Side-chain edits in an antibody Fv designed against MhqR

The target was MhqR, an HTH-type transcriptional regulator from Bacillota: MAENLSLKAFVVLMKSSKTIQERVKQDIQSYGMKTSEFAILETLFHKGRQTVRQISEAVLINTGSITYVIDKLETKGLLEREHCKEDRRVVYIQITNKGTELMQEIFPKHQQVIEDLFEGVSKEDMRVVIETLKKVGLKA

The starting binder was an antibody Fv: VH: QVQLQESGPGLVKPSQTLSLTCSFSGFKLDDDYLLVGWIRQPSGKGLEWLAYISSNDEKYYNPSLKSRLTISKDTSKNQVSLKITSVTAADTAVYFCARVELGPLDYWGQGTLVTVSS VL: DIQMTQSTSSLSASVGDRVTITCRASQRLYNPLAWYQQKPGKAVKLLIYYVSDLYSGVPSRFSGSGSGTDYTLTISSLQQEDFATYFCQQGNFQGSTFGQGTKLEIK

Here is the predicted structure of the unmutated complex.
């Protein structure tokens, strides 16, 4: 009887993703943030000024939910809205100085948590995982 | 390992188009967190960012030079190219290509000198 | 637009000295800050990113600090190979701005 490696790989992938997401959520909560707030700030911090749609595509949050989170971050002074000069119907979202300083402090700590998740995994194995998952993801 | 190498014409006459190519190895421009771009340095002066291009073909240009710049990529060849139109002596510089990963420019080429002279 | 100013263009020091290089932003930064080392005829090297994080392979004598508008790169005990030009950079995927550079020379 042959082992079904596709089903086994799928189950392992889903379970490991769940475990990793829980660990990531706990780390982000230790900074006083929700995962949705962190995801938006991280996108703006690295990618710069974005429209609401661009943020929604980057963080995989629907537009309705993302507006609520953006409003909350704006109230906290971590991001701000800016109307496009060429088309006032277009609104850009930009990280503030306060948000940038926060992200410069916490993102390296978060990065260390991610690196620790892969402790004991060789660089060679990590490259194989990345390439294999890219192949699967592109077909889906 | 990650390497980037610039190639260019060396000498270009005023009013012509300067064409540069960055060939890179040790990575592919296929991640959301990667850019490749161009920075230049006139002799004895500071660094000036010119353009970035992403894996998704998003293009970002220095606003002061945007009308003269075109960045493009050839994914199959691991190459990024830059064109600068209507060059003048002010475009004489060493031209670097570099990779951005997440935030900083973590790998740079050695640079190629381009002189604009009649 | 944000201007990055390195007010000292050249600095003389001896091997073993503690050296501090400064960078001032025209306003509080919105973007990550990094430091680079440049030697003639060589590829530019990343030293520090996110203000204070040491890039892989960079000696621990290098450190970065700062907040708001004022940022510093410190070399705790200068070595022969550290004579170079150093510059700061702020930026994101949509662009970068560099300081003018500080050349560190042998006294």
């Amino acid at each position: 009887m042959a082992e079904n490696l596709s089903l086994k790989a799928f189950v392992v992938l889903m379970k490991s993703s769940k475990t990793i997401q829980e660990r990531v959520k706990q780390d982000i909560q230790s900074y006083g943030m929700k995962t949705s707030e962190f995801a938006i700030l991280e996108t703006l911090f690295h990618k710069g000024r974005q429209t609401v749609r661009q943020i929604s595509e980057a963080v995989l949050i629907n537009t309705g939910s993302i507006t609520y989170v953006i409003d909350k971050l704006e109230t906290k002074g971590l991001l701000e809205r800016e109307h496009c000069k060429e088309d006032r119907r277009v609104v850009y979202i930009q990280i503030t100085n306060k948000g940038t300083e926060l992200m410069q402090e916490i993102f390296p700590k978060h990065q260390q948590v991610i690196e620790d998740l892969f402790e004991g995994v060789s660089k060679e194995d990590m490259r194989v995982v990345i390439e294999t998952l890219k192949k699967v993801g592109l077909k889906a | 390992q990650v390497q980037l190498q610039e190639s260019g014409p060396g000498l270009v006459k005023p009013s012509q188009t300067l064409s540069l190519t960055c060939s890179f190895s040790g990575f592919k421009l296929d991640d959301d967190y990667l850019l490749v771009g161009w920075i230049r340095q006139p002799s004895g002066k500071g660094l000036e960012w010119l353009a970035y291009i992403s894996s998704n073909d998003e293009k970002y240009y220095n606003p002061s030079l945007k009308s003269r710049l075109t960045i493009s990529k050839d994914t199959s060849k691991n190459q990024v190219s830059l064109k600068i139109t209507s060059v003048t002596a002010a475009d004489t510089a060493v031209y670097f290509c570099a990779r951005v990963e997440l935030g900083p420019l973590d790998y740079w080429g050695q640079g190629t000198l381009v002189t604009v002279s009649s | 637009d944000i201007q990055m100013t390195q007010s000292t263009s050249s600095l003389s020091a001896s091997v073993g000295d503690r050296v501090t290089i400064t960078c001032r932003a025209s306003q509080r930064l919105y973007n990550p800050l990094a430091w680079y080392q440049q030697k003639p005829g060589k590829a530019v090297k990343l030293l520090i990113y996110y203000v204070s994080d040491l890039y892989s392979g960079v000696p621990s004598r290098f450190s970065g600090s700062g907040s708001g508008t004022d940022y510093t790169l410190t070399i705790s005990s200068l070595q022969q190979e550290d004579f170079a030009t150093y510059f700061c950079q702020q930026g994101n995927f949509q662009g970068s701005t560099f300081g003018q550079g500080t050349k560190l020379e042998i006294k």

Residues are numbered sequentially along each chain, not by an antibody scheme, and binder residues are labelled VH or VL. Every structure and binding outcome described here was predicted by computation, and none was measured in an assay.

The site was mostly helical and drew on two stretches of the target. One ran from Phe45, His46 and Lys47 into a loop at Gly48 and Arg49, and the other included Asn97, Thr100, Gln104, Phe107 and Pro108. VL made most of the starting contacts. Its CDR-L3 lay against the first stretch, while CDR-L1 and CDR-L2 reached both. VH Leu102 rested on target His46, and VH Asp30 formed a salt bridge with target Lys134. Each step edited the best design so far, called the parent, and was judged against it.

1. The VL Gln94 to Tyr substitution was predicted to reduce affinity for the target sharply. In the parent, this CDR-L3 glutamine hydrogen-bonded to the backbone of target Lys47 and Arg49 and lay against Gly48. The variant could not be placed on the target with confidence, so its contacts were unknown. A slender amide can both donate and accept hydrogen bonds along a loop, and a bulky ring probably could not reproduce that fit. Glutamine stayed.

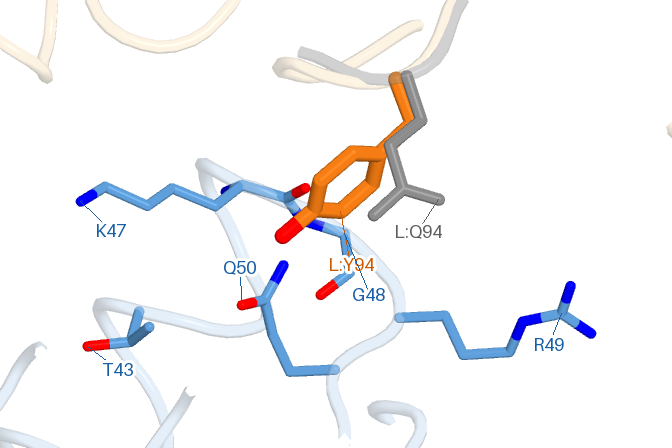
VL Gln94 to Tyr is overlaid on the parent's pose, with the old side chain in gray, the new one in orange, and target Thr43, Lys47, Gly48, Arg49 and Gln50 in blue. Here and below, any dashes link polar atoms that lie close in one sampled model; some don't hold up in repeat predictions, and the text doesn't count them.

2. Variant VL Tyr30 to Thr was computed to be strongly affinity-enhancing. The CDR-L1 tyrosine had leaned on target Asn97, whereas threonine sat against target Ile95 and Thr96, and a backbone hydrogen bond to target Thr100 persisted. Nearby, VL Arg28 gained a hydrogen bond to target Asn97. The smaller, branched side chain may have fitted this surface more closely while making room for the arginine. The edit was carried forward.

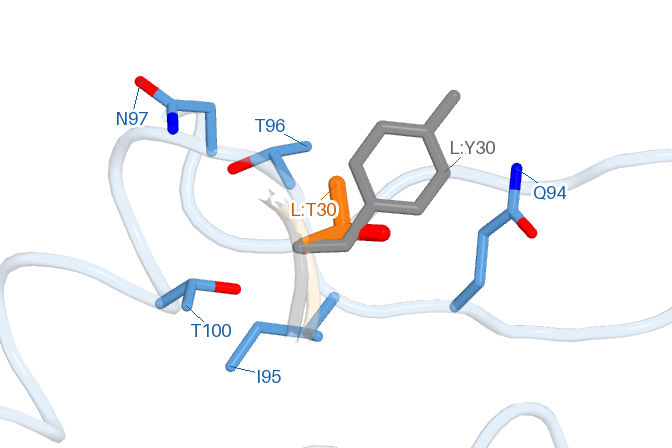
VL Tyr30 to Thr is shown with target Gln94, Ile95, Thr96, Asn97 and Thr100.

3. When VL Phe93 to Leu was put into the binder, predicted affinity fell steeply. The CDR-L3 phenylalanine had packed against target His46 and Lys47, and its backbone had hydrogen-bonded to that of His46. No reliable pose emerged with leucine. Leucine is also hydrophobic but lacks a broad, flat face, which suggested that shape mattered here as well as nonpolar character. The edit was dropped.

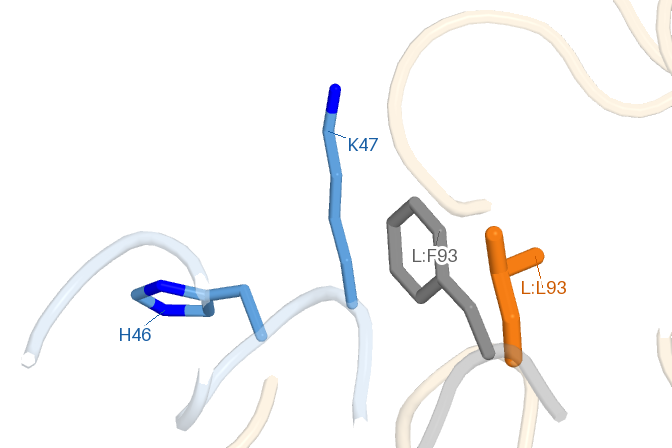
VL Phe93 to Leu is shown beside target His46 and Lys47.

4. As a result of VL Phe93 to Tyr, modelled affinity toward the target declined. Tyrosine kept both the backbone hydrogen bond with target His46 and the packing against His46 and Lys47, so the contacts did not explain the loss. One possibility was that the added hydroxyl gave up some water without finding a partner in return. The parent kept its phenylalanine.

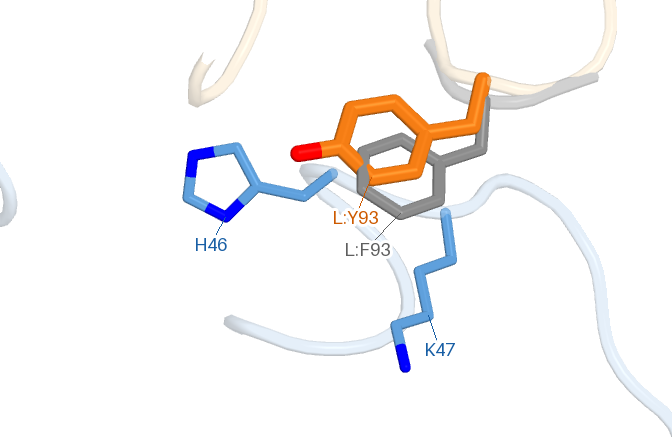
VL Phe93 to Tyr appears with target His46 and Lys47.

5. The model indicated that VL Arg28 to Tyr left the interface about as strong as before. In CDR-L1, arginine had both hydrogen-bonded to target Asn97 and rested against it, while tyrosine retained only the packing. Either the hydrogen bond was worth little, as is common where water competes for it, or the ring made up the difference. With no clear advantage, the edit was not kept.

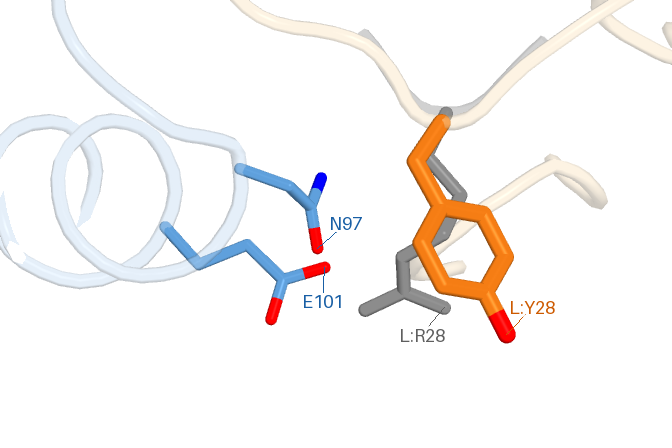
VL Arg28 to Tyr is drawn with target Asn97 and Glu101.

6. The VL Phe93 to Trp substitution greatly reduced predicted affinity. Where phenylalanine had fitted against target His46 and Lys47, tryptophan yielded no trustworthy model of the complex. Being aromatic was apparently not enough. The double ring may have been too large for a spot where the two backbones came close enough to hydrogen-bond. The parent was unchanged.

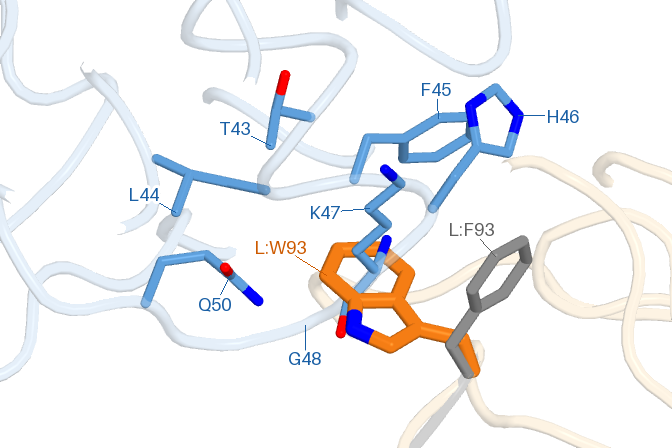
VL Phe93 to Trp is overlaid on the parent's pose, with target Thr43 through Gly48 and Gln50.

7. Variant VL Asn31 to Tyr was predicted to be strongly affinity-lowering. This CDR-L1 asparagine had only grazed target Thr100 and Gln104. Tyrosine reached target Phe45 and His46 and hydrogen-bonded to the histidine, and VH Glu58 gained a hydrogen bond to target Gln54. However, VL Arg28 and VL Leu29 lost their hydrogen bonds to target Asn97, and VL Thr30 lost its packing against target Thr96. Accommodating the ring seemed to have displaced CDR-L1, costing more than the new contacts returned. The edit was set aside.

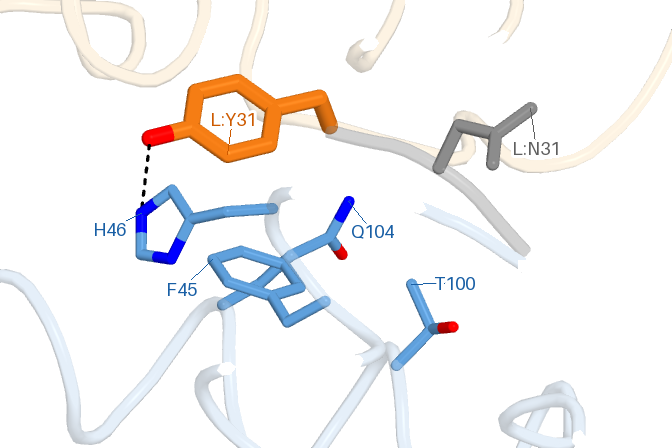
VL Asn31 to Tyr is shown among target Phe45, His46, Thr100 and Gln104.

8. When VL Pro32 to Leu was introduced, computed affinity dropped far below the parent's. Proline had sat against the ring of target Phe45, and the leucine variant had no dependable pose. Because proline restricts its own backbone, it may have shaped CDR-L1 as well as supplying a compact nonpolar contact. The longer, more flexible leucine would be a poor substitute in either role. Proline was retained.

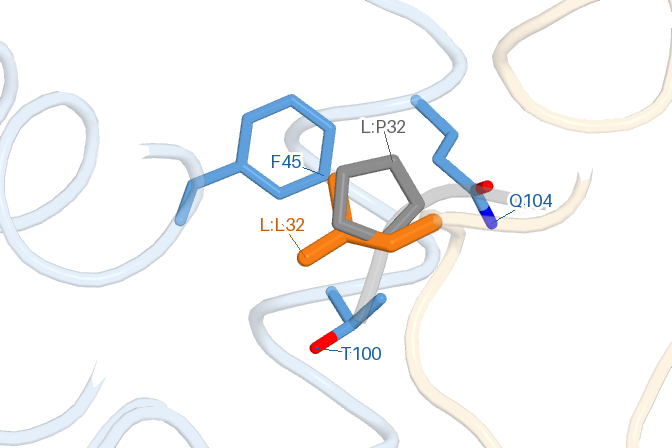
VL Pro32 to Leu is overlaid on the parent's pose, near target Phe45, Thr100 and Gln104.

9. As a result of VL Pro32 to Thr, much of the predicted affinity was lost. Again the binder could not be positioned reliably, leaving no new contacts to compare with proline's packing against target Phe45. Threonine is close to proline in size, so bulk alone was unlikely to explain both results at this position. The loss of the ring and its backbone constraint was a likelier shared cause. The parent stood.

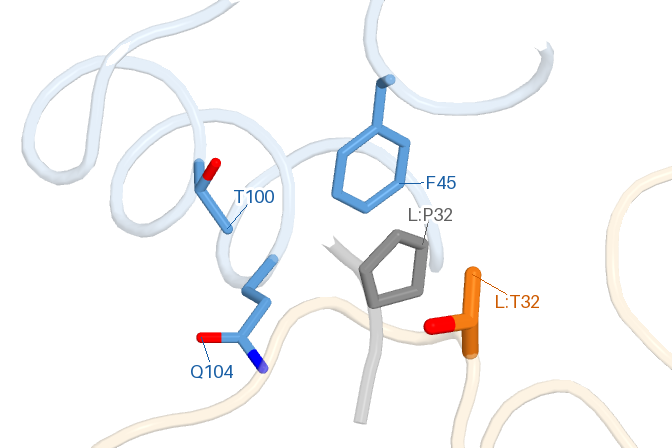
VL Pro32 to Thr appears with target Phe45, Thr100 and Gln104.

10. According to the model, VL Tyr49 to Phe weakened the interface. This framework position, just before CDR-L2, made only glancing contact with target Gln111 with either ring. The differences appeared in CDR-L1, where VL Arg28 lost its hydrogen bond to target Asn97 and VL Thr30 no longer packed against target Ile95. The hydroxyl may have helped indirectly to set how VL met the target. Tyrosine stayed.

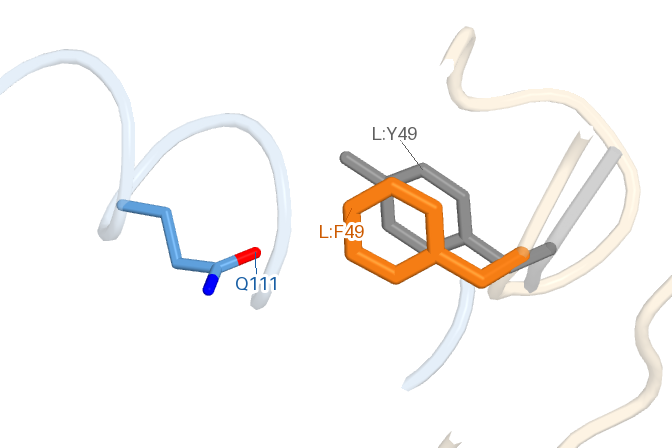
VL Tyr49 to Phe is shown beside target Gln111.

11. The VL Phe93 to Asp substitution was predicted to reduce affinity severely. No credible pose was found for the variant. Although target Lys47 offered a positive charge nearby, a short carboxylate probably could not replace the ring's packing against that lysine and target His46, and it would be costly to shield from water. The edit was discarded.

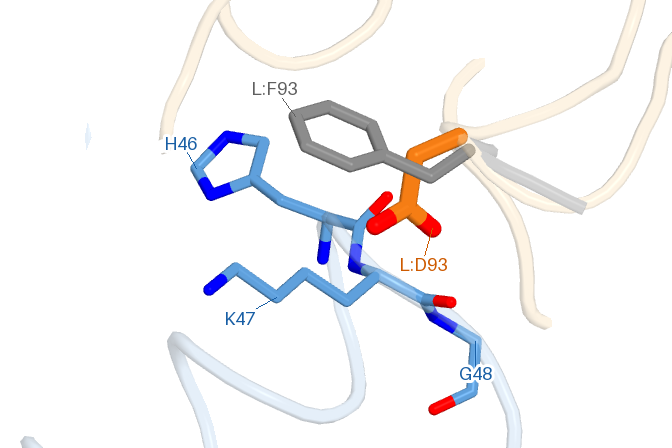
VL Phe93 to Asp is overlaid on the parent's pose, with target His46, Lys47 and Gly48.

12. Variant VL Asp53 to Thr was modelled as affinity-enhancing. Both residues at this CDR-L2 position lay against target Pro108, so the contacts alone did not account for the gain. A proline ring offers nonpolar surface and nothing to balance a charge, and neutral threonine, with its methyl group, was plausibly the better neighbour. The edit joined VL Thr30 in the parent.

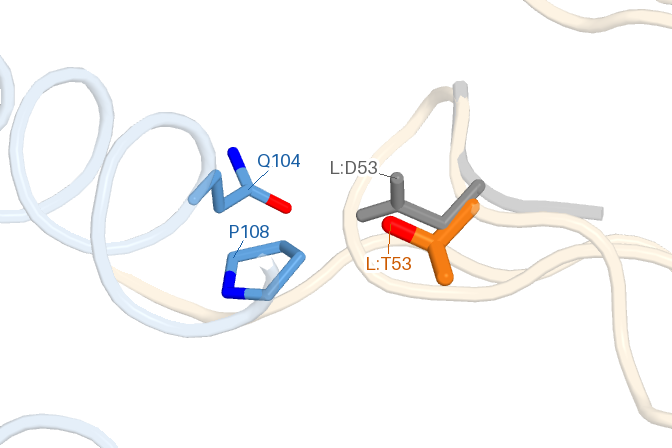
VL Asp53 to Thr is drawn with target Gln104 and Pro108.

13. When VH Asp30 to Glu was put into the binder, predicted affinity fell. The CDR-H1 aspartate had formed a salt bridge with target Lys134, but glutamate held no consistent contact with the target. The charge was the same, so the extra methylene probably misplaced the carboxylate or left it too mobile to pair steadily. Aspartate was kept.

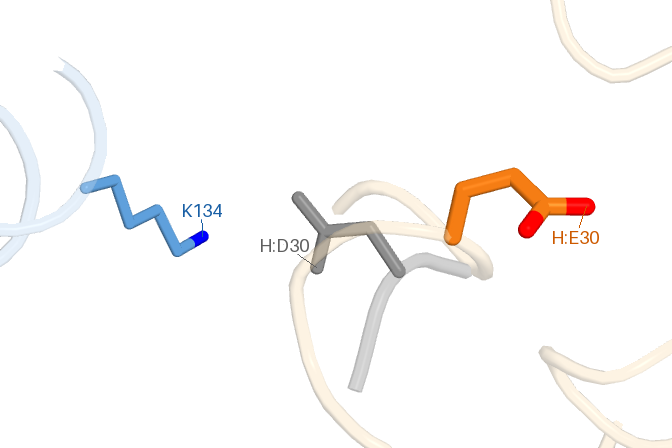
VH Asp30 to Glu is shown with target Lys134.

14. As a result of VL Asn31 to Ala, the binder gained predicted affinity. Like asparagine, alanine only brushed target Thr100 and Gln104, and VL Thr30 even lost its backbone hydrogen bond to target Thr100. The contacts therefore did not explain the improvement. Together with the tyrosine in step 7, the result suggested that a small side chain here let CDR-L1 settle more comfortably. The edit was carried forward.

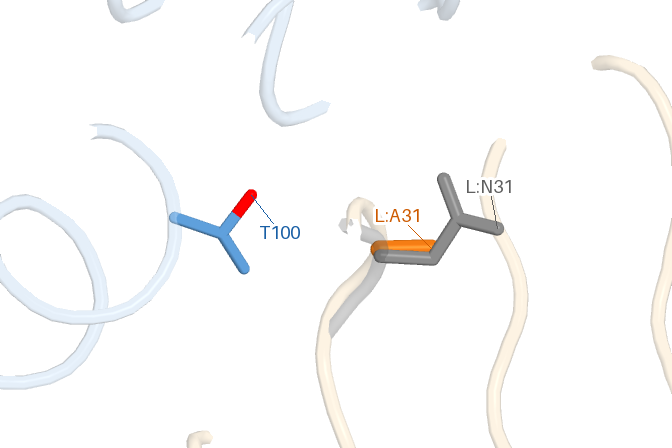
VL Asn31 to Ala appears beside target Thr100.

The best design overall combined VL Tyr30 to Thr, VL Asn31 to Ala and VL Asp53 to Thr. It ranked far above the start in predicted binding, and its interface was modelled with confidence.

Its sequence was: VH: QVQLQESGPGLVKPSQTLSLTCSFSGFKLDDDYLLVGWIRQPSGKGLEWLAYISSNDEKYYNPSLKSRLTISKDTSKNQVSLKITSVTAADTAVYFCARVELGPLDYWGQGTLVTVSS VL: DIQMTQSTSSLSASVGDRVTITCRASQRLTAPLAWYQQKPGKAVKLLIYYVSTLYSGVPSRFSGSGSGTDYTLTISSLQQEDFATYFCQQGNFQGSTFGQGTKLEIK

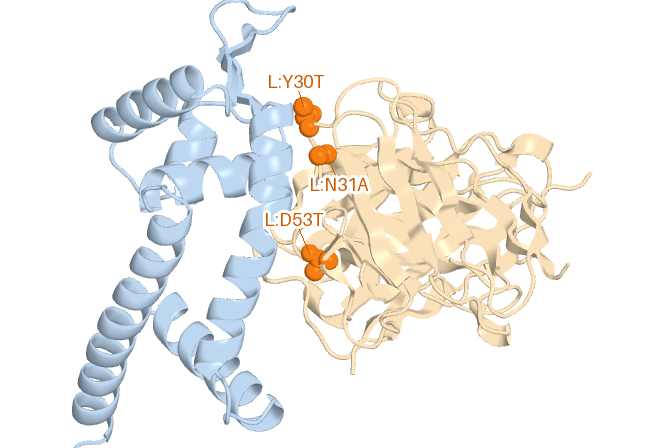
The whole final complex is shown with the target in pale blue, the binder in pale orange, and the side chains that differ from the start as orange spheres.

Against this target, the predictions favored an interface carried mainly by VL, with closely matched shapes along target Phe45 through Arg49. They preferred proline at VL 32 against Phe45, phenylalanine at VL 93 against His46 and Lys47, and glutamine at VL 94 to hydrogen-bond with the loop backbone. At VH 30, they preferred the short aspartate for pairing with target Lys134. In the final model, VL Tyr50 and VH Leu102 each touched target His46 and Phe107, and VH Asp32 formed a salt bridge with target Lys47, though no step tested these positions.

Along target Ile95 through Pro108, the predictions favored small, uncharged side chains at three places: threonine at VL 30, alanine at VL 31 and threonine at VL 53. VL 28 accepted arginine or tyrosine, while VL 49 fared better with its tyrosine hydroxyl. The predictions argued against bulky rings at VL 30, 31 and 94, a negative charge beside target Pro108, a longer acid at VH 30, and every replacement tried for VL Pro32 or VL Phe93.